The target was a bacterial short subunit dehydrogenase.

Target sequence: MSKVWFITGSSRGLGREFVEAALSRGDKVAATARSAASLDDFVTKYGDAVLPLALDVTDKAAVFASVNRAKEHFGRLDVIVNNAGYAQIGAVEELSEQQLRDQMETNFFGAFWVVQAALPHLRAQGSDTQEISRRAQGDF

Starting nanobody sequence: QVQLQESGGGLVQAGGSLRLSCAASGSTSDLGLLTWYRQAPGKQREWVATMLIKDIELYASSVEGRFTLSRDNAKNTVYLQMNSLKPEDTAVYYCNLQTYRGEYWGQGTQVTVSS

This is the structural model for those sequences.
Amino acid sequence: MSKVWFITGSSRGLGREFVEAALSRGDKVAATARSAASLDDFVTKYGDAVLPLALDVTDKAAVFASVNRAKEHFGRLDVIVNNAGYAQIGAVEELSEQQLRDQMETNFFGAFWVVQAALPHLRAQGSDTQEISRRAQGDF
Amino acid sequence: QVQLQESGGGLVQAGGSLRLSCAASGSTSDLGLLTWYRQAPGKQREWVATMLIKDIELYASSVEGRFTLSRDNAKNTVYLQMNSLKPEDTAVYYCNLQTYRGEYWGQGTQVTVSS
Repeated sequence: MSKVWFITGSSRGLGREFVEAALSRGDKVAATARSAASLDDFVTKYGDAVLPLALDVTDKAAVFASVNRAKEHFGRLDVIVNNAGYAQIGAVEELSEQQLRDQMETNFFGAFWVVQAALPHLRAQGSDTQEISRRAQGDF
Repeated sequence: QVQLQESGGGLVQAGGSLRLSCAASGSTSDLGLLTWYRQAPGKQREWVATMLIKDIELYASSVEGRFTLSRDNAKNTVYLQMNSLKPEDTAVYYCNLQTYRGEYWGQGTQVTVSS
């Protein structure tokens, strides 16, 4: 049985690799990125198996809406991948308090909102559901 | 603290097979995402495969159908079975473990595929 994925941070890096790999094995993916246009090639190649969603994971209401839309669209959620995030690299004295807070908003609270939005659906589905979180880190 | 040790690399003829191991030690009872990467000389490190929780496996297109992940939870070890090896698979292979506590890297194991 194919699985339904919800993957944040899908436009580049490891998130993009995960979206491609899941779709190529016959699964369905709700793929999020800050710009849905960055996901257009997935729609061209995989059609209805992918649901592209514009999403800023720091926006709690938008996260809940996107997770609910993905669940309604595909009828279930099986795998949640929290991939959105970034690390700023530089001398500590060059990072502002706001830059550090922005990183925490994306890397921690964004991931938390996704889990919080998905949990009711995963619990209603029982043992057929798998929650997987991956925080953004030293991507290649 | 978690430590990862890759093993099983070596020299093999094209078409041959190797099985890599990534053994985790330390405080490692938690489930996590285990990913294999590889890096050929002069190239950027590239994603090879990831084992997700509950044995969901994803593979890069370049290795799909040839490489297979498996896990032995009693040994805290993930294996990468590499079949039908090609010279372009020559690289240092690294395992990476992502948990909520942090990210951990092994030191790598060399795989060399001769033509």

All structures and binding outcomes described here were predicted by computation rather than measured.

The first trial assessed L52Y+I53V in the binder's CDR2 (numbering is sequential along each chain), and predicted binding was far weaker than that of the reference, the best design so far and initially the starting nanobody. L52 had rested against target W5 and I132, and I53 against target Q130. The variant could not be placed reliably, leaving no new contacts to explain the loss.

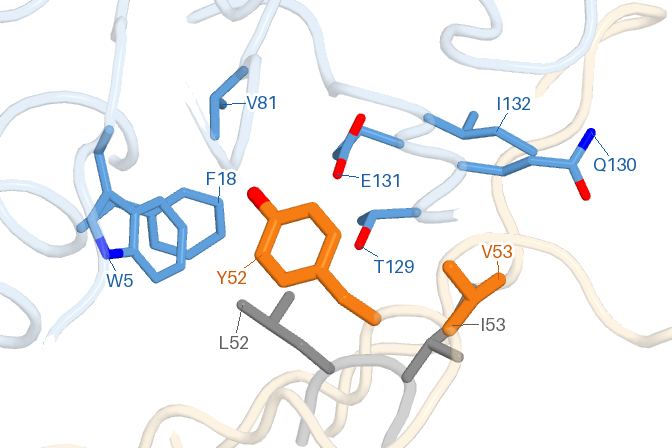
L52Y+I53V near target W5, F18, Q130 and I132, with old side chains in gray, new ones in orange and target residues in blue. Dashes in these pictures mark polar contacts in a single prediction; the text goes by what most predictions agree on, which may be fewer bonds.

When L52K+K54Q was applied to the binder, predicted binding went down. The pose shifted, and K52 lay against target E131 and I132, no longer touching W5, while binder positions 53 and 54 both lost target Q130. A charged lysine was plausibly a poor replacement for leucine beside the tryptophan ring, although K54Q may have contributed.

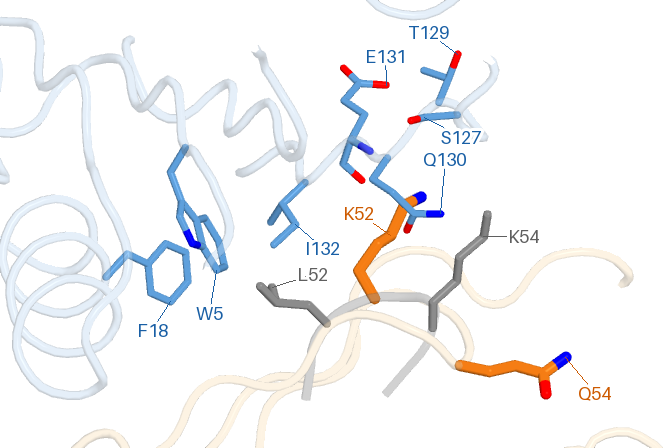
L52K+K54Q with target W5, Q130, E131 and I132.

Relative to the reference, I53D+L58F was predicted to bind far worse. Binder L58, also in CDR2, had sat among target W5, F18 and A21, where a strand meets a helix. No dependable pose emerged, so crowding by phenylalanine and a penalty for the new charge at 53 both remained conjectures.

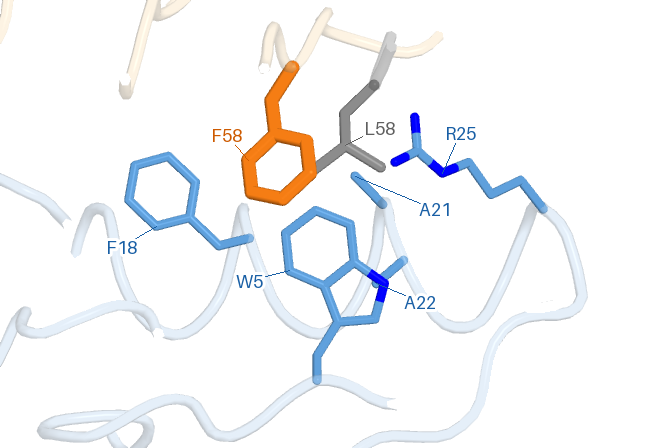
L58F among target W5, F18, A21, A22 and R25.

The L52R+I56V variant was predicted to lose much of its affinity. Both original side chains had touched target W5, with I56 also reaching target K3. Introducing a charge at one and shortening the other may have stripped nonpolar cover from the tryptophan, but the pose was too uncertain to show this.

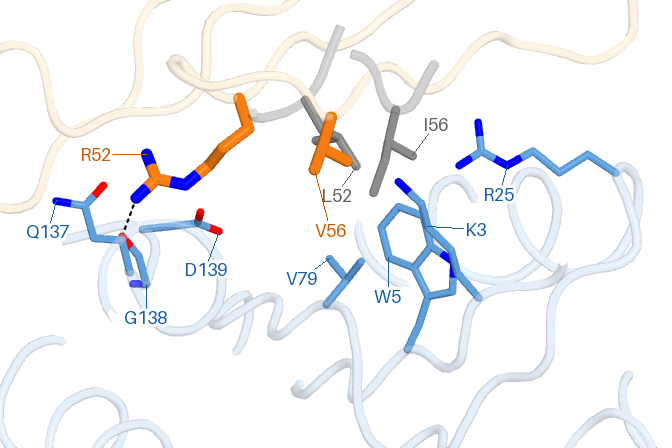
L52R+I56V with target K3, W5, R25 and V79.

Next assessed was T50W+L58W, whose computed binding was far weaker than that of the reference. Binder T50 and L58 had both met target F18, and no reliable placement was found once they were replaced. Two tryptophans were probably more than the space against this helix could hold.

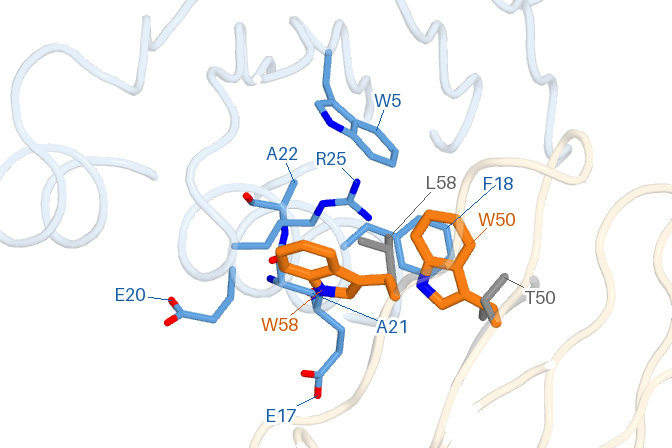
T50W+L58W laid onto the reference pose, with target W5, F18, A21 and R25.

With T50S+L52Y applied, predicted binding fell sharply. S50 still touched target F18, whereas Y52 left W5, lying against target E131 and I132 and hydrogen bonding to the E131 backbone. Elsewhere the binder gained contacts with target F18 and V79 but lost others with K3, Q130 and Q137. Both tyrosine variants had now fared badly, suggesting that a hydrogen bond from position 52 could not make up for leaving W5.

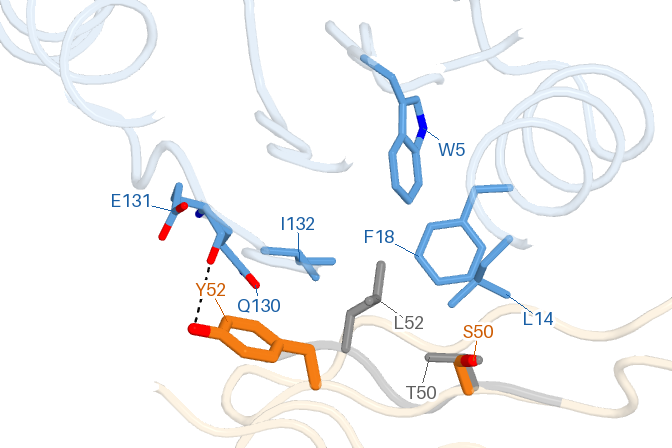
T50S+L52Y with target W5, F18, E131 and I132.

Compared with the reference, L58R+E103R was expected to bind far worse. It put a charge at the nonpolar site of L58 and reversed that of CDR3 residue E103, which had touched target Q137. Burying arginine near target W5 and F18 would probably be costly, though without a trustworthy pose this remained an inference.

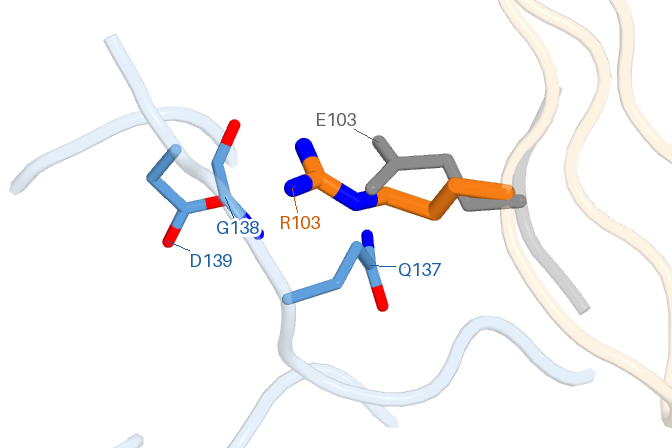
E103R laid onto the reference pose, with target Q137, G138 and D139.

The I53L+L58Y variant lost a great deal of predicted affinity and could not be positioned with confidence. Exchanging isoleucine for leucine beside target Q130 was chemically mild. The likelier cause was therefore the tyrosine, whose rigid ring may not have fitted where L58 had met target W5, F18 and A21.

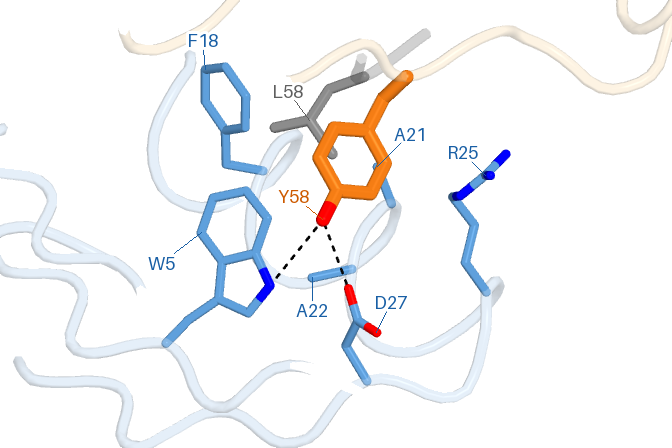
L58Y with target W5, F18, A21 and R25.

For K54L+Q98Y, modelled binding was weaker than that of the reference. In CDR3, Y98 kept its predecessor's contact with target R134 and added R135, trading a hydrogen bond to Q137 for one to the R135 backbone. L54 left target Q130 and only grazed E131, while binder I53 and E103 lost target Q130 and Q137, respectively. These losses apparently outweighed whatever the tyrosine offered.

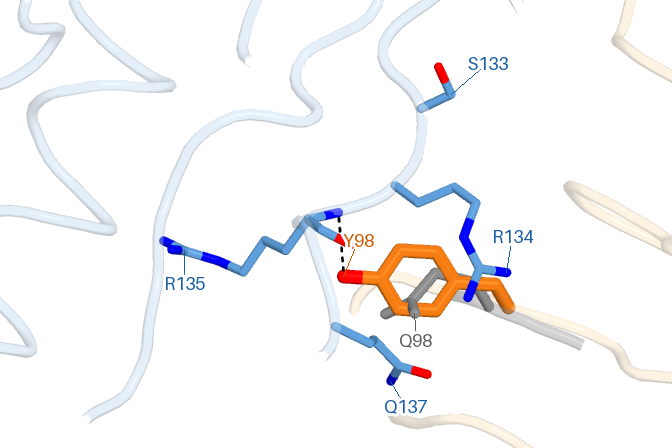
Q98Y with target S133, R134, R135 and Q137.

When I56Q+E103L was introduced, predicted binding declined. Q56 kept target K3 and formed a hydrogen bond to R25 but gave up W5, and L103 met target I89 instead of Q137. In the shifted pose, binder L33 and L52 lost target I132, and binder I53 lost target Q130. Once more, a polar contact seemed a poor exchange for covering W5.

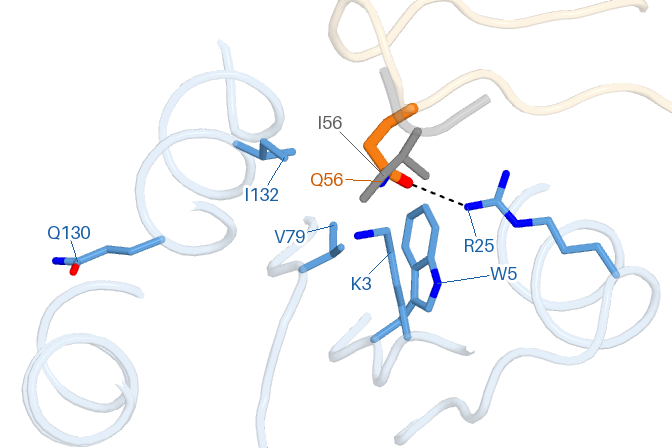
I56Q with target K3, W5, R25 and V79.

Against the reference, I53V+L58T was predicted to bind far worse, and it yielded no credible pose. Threonine, shorter and more polar than leucine, presumably could not span target W5, F18 and A21. Aromatic, charged and small replacements at 58 had all accompanied large losses, pointing to a need for leucine's shape as well as its hydrophobicity.

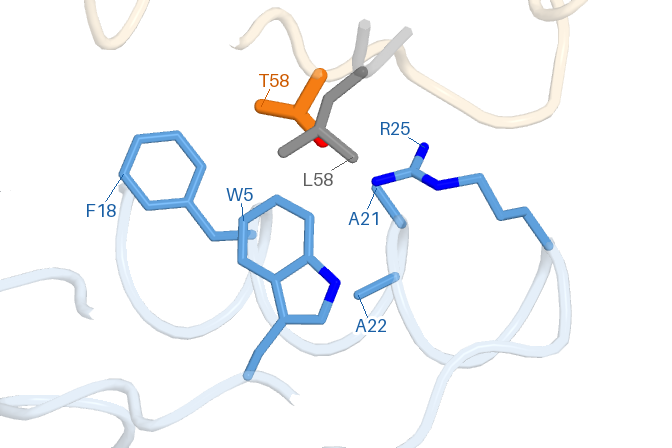
L58T with target W5, F18, A21, A22 and R25.

The L33V+I53V variant roughly kept the predicted affinity of the reference and was not adopted. In CDR1, V33 retained target I132 but lost R134, while V53 still touched target Q130. Binder L58 gained target R25, and binder E103 lost target Q137. The tolerance of I53V here suggested that its earlier partners, L52Y and L58T, had driven the losses in those trials.

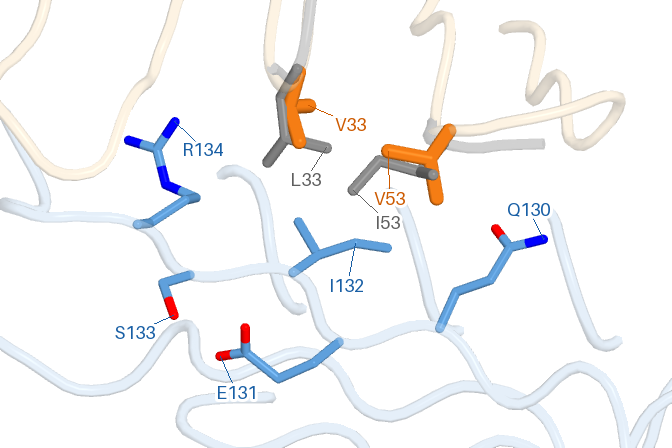
L33V+I53V with target Q130, I132 and R134.

The next trial assessed L52F+I53H, and predicted binding was stronger, making this variant the new reference. F52 kept target W5 and reached F18 and V81 in place of I132, whereas H53 left target Q130 and only brushed E131 and I132. Binder L58 added target A22 and R25, and binder L33 lost target I132. Phenylalanine, with neither a charge nor tyrosine's hydroxyl, plausibly suited this nonpolar patch, although its effect was not separated from that of histidine.

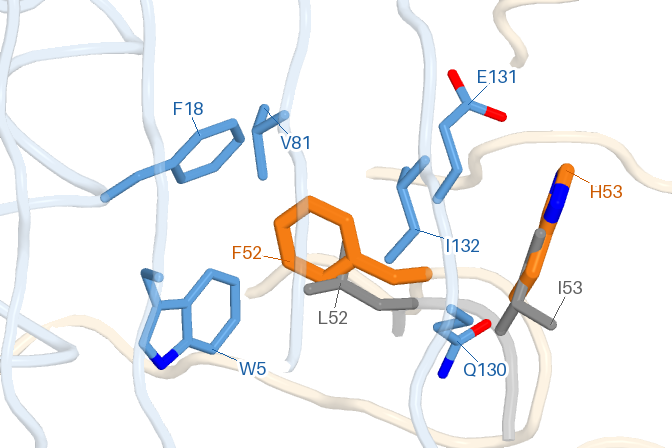
L52F+I53H with target W5, F18, V81, E131 and I132.

When Y100L+G102A was applied to this reference, predicted binding stayed about level, and the pair was not retained. The pose shifted, and binder position 100 exchanged a glancing contact with target R135 for one with F140, while position 102 had no stable partner before or after. These CDR3 side chains seemed to contribute little.

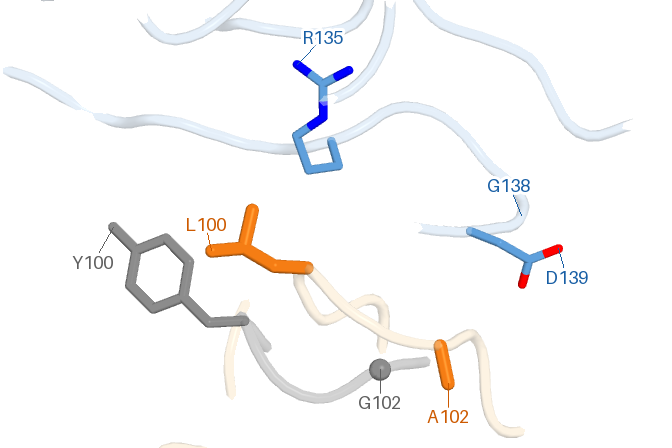
Y100L+G102A with target R135, G138 and D139.

Relative to the reference, Y100E+E103S was expected to bind about equally well, and it too was set aside. E100 merely skimmed target R135 despite their opposite charges, and position 103, already without a lasting contact in this reference, gained none. Target R134 was met by binder Q98 instead of L33, possibly an even trade.

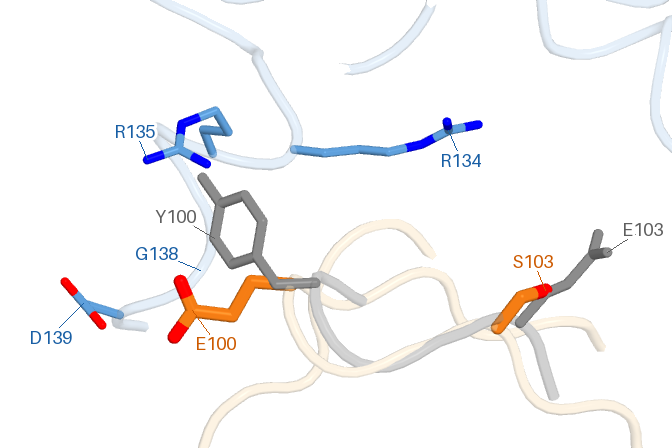
Y100E+E103S with target R134, R135 and D139.

The L33D+Y100G variant gained predicted affinity and became the reference. Where L33 had leaned on target R134, D33 hydrogen bonded to target S133, while G100 gave up the faint contact with target R135. The pose shifted, and binder Q98 gained a hydrogen bond to the backbone of target A136. These bonds, perhaps helped by a more flexible CDR3, may have outweighed the repulsion between D33 and nearby target E131, but neither substitution was tested alone.

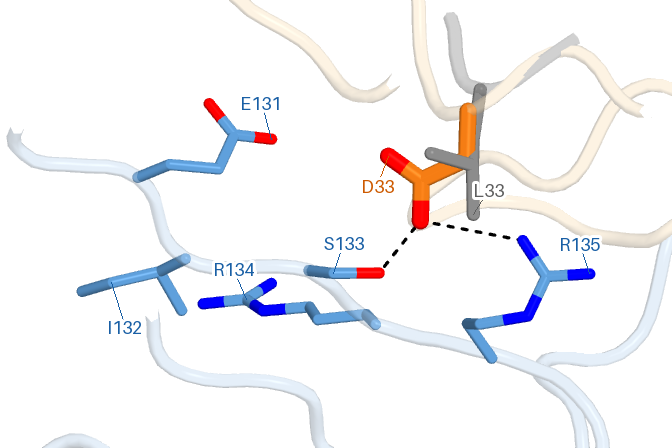
L33D with target E131, S133 and R134.

The best design overall thus carried L33D+L52F+I53H+Y100G. It was predicted to bind far better than the starting nanobody, through a confidently modelled interface.

Final sequence: QVQLQESGGGLVQAGGSLRLSCAASGSTSDLGDLTWYRQAPGKQREWVATMFHKDIELYASSVEGRFTLSRDNAKNTVYLQMNSLKPEDTAVYYCNLQTGRGEYWGQGTQVTVSS

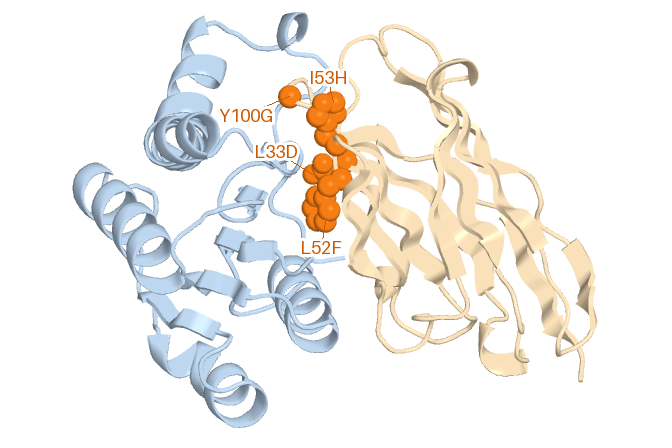
The whole final complex, with the target in pale blue, the binder in pale orange and the side chains of L33D+L52F+I53H+Y100G as orange spheres.

Taken together, the predictions favored a largely nonpolar CDR2 surface over target W5 and F18: phenylalanine at 52, isoleucine at 56 and leucine at 58, with a small threonine at 50 and framework W47 lying along the target helix from L14 to A21. Around this core they favored hydrogen bonds, from binder D33 to target S133, from binder Q98 to the target A136 backbone, and from the backbones of binder H53 and E57 to target E131 and R25, respectively. Binder positions 100, 102 and 103 carried little of the final interface, and 100 needed no side chain. Because substitutions always came in pairs, these preferences were inferred. The predictions argued against tyrosine or a positive charge at 52, against every replacement tried for L58, and against polar contacts gained at the expense of covering target W5.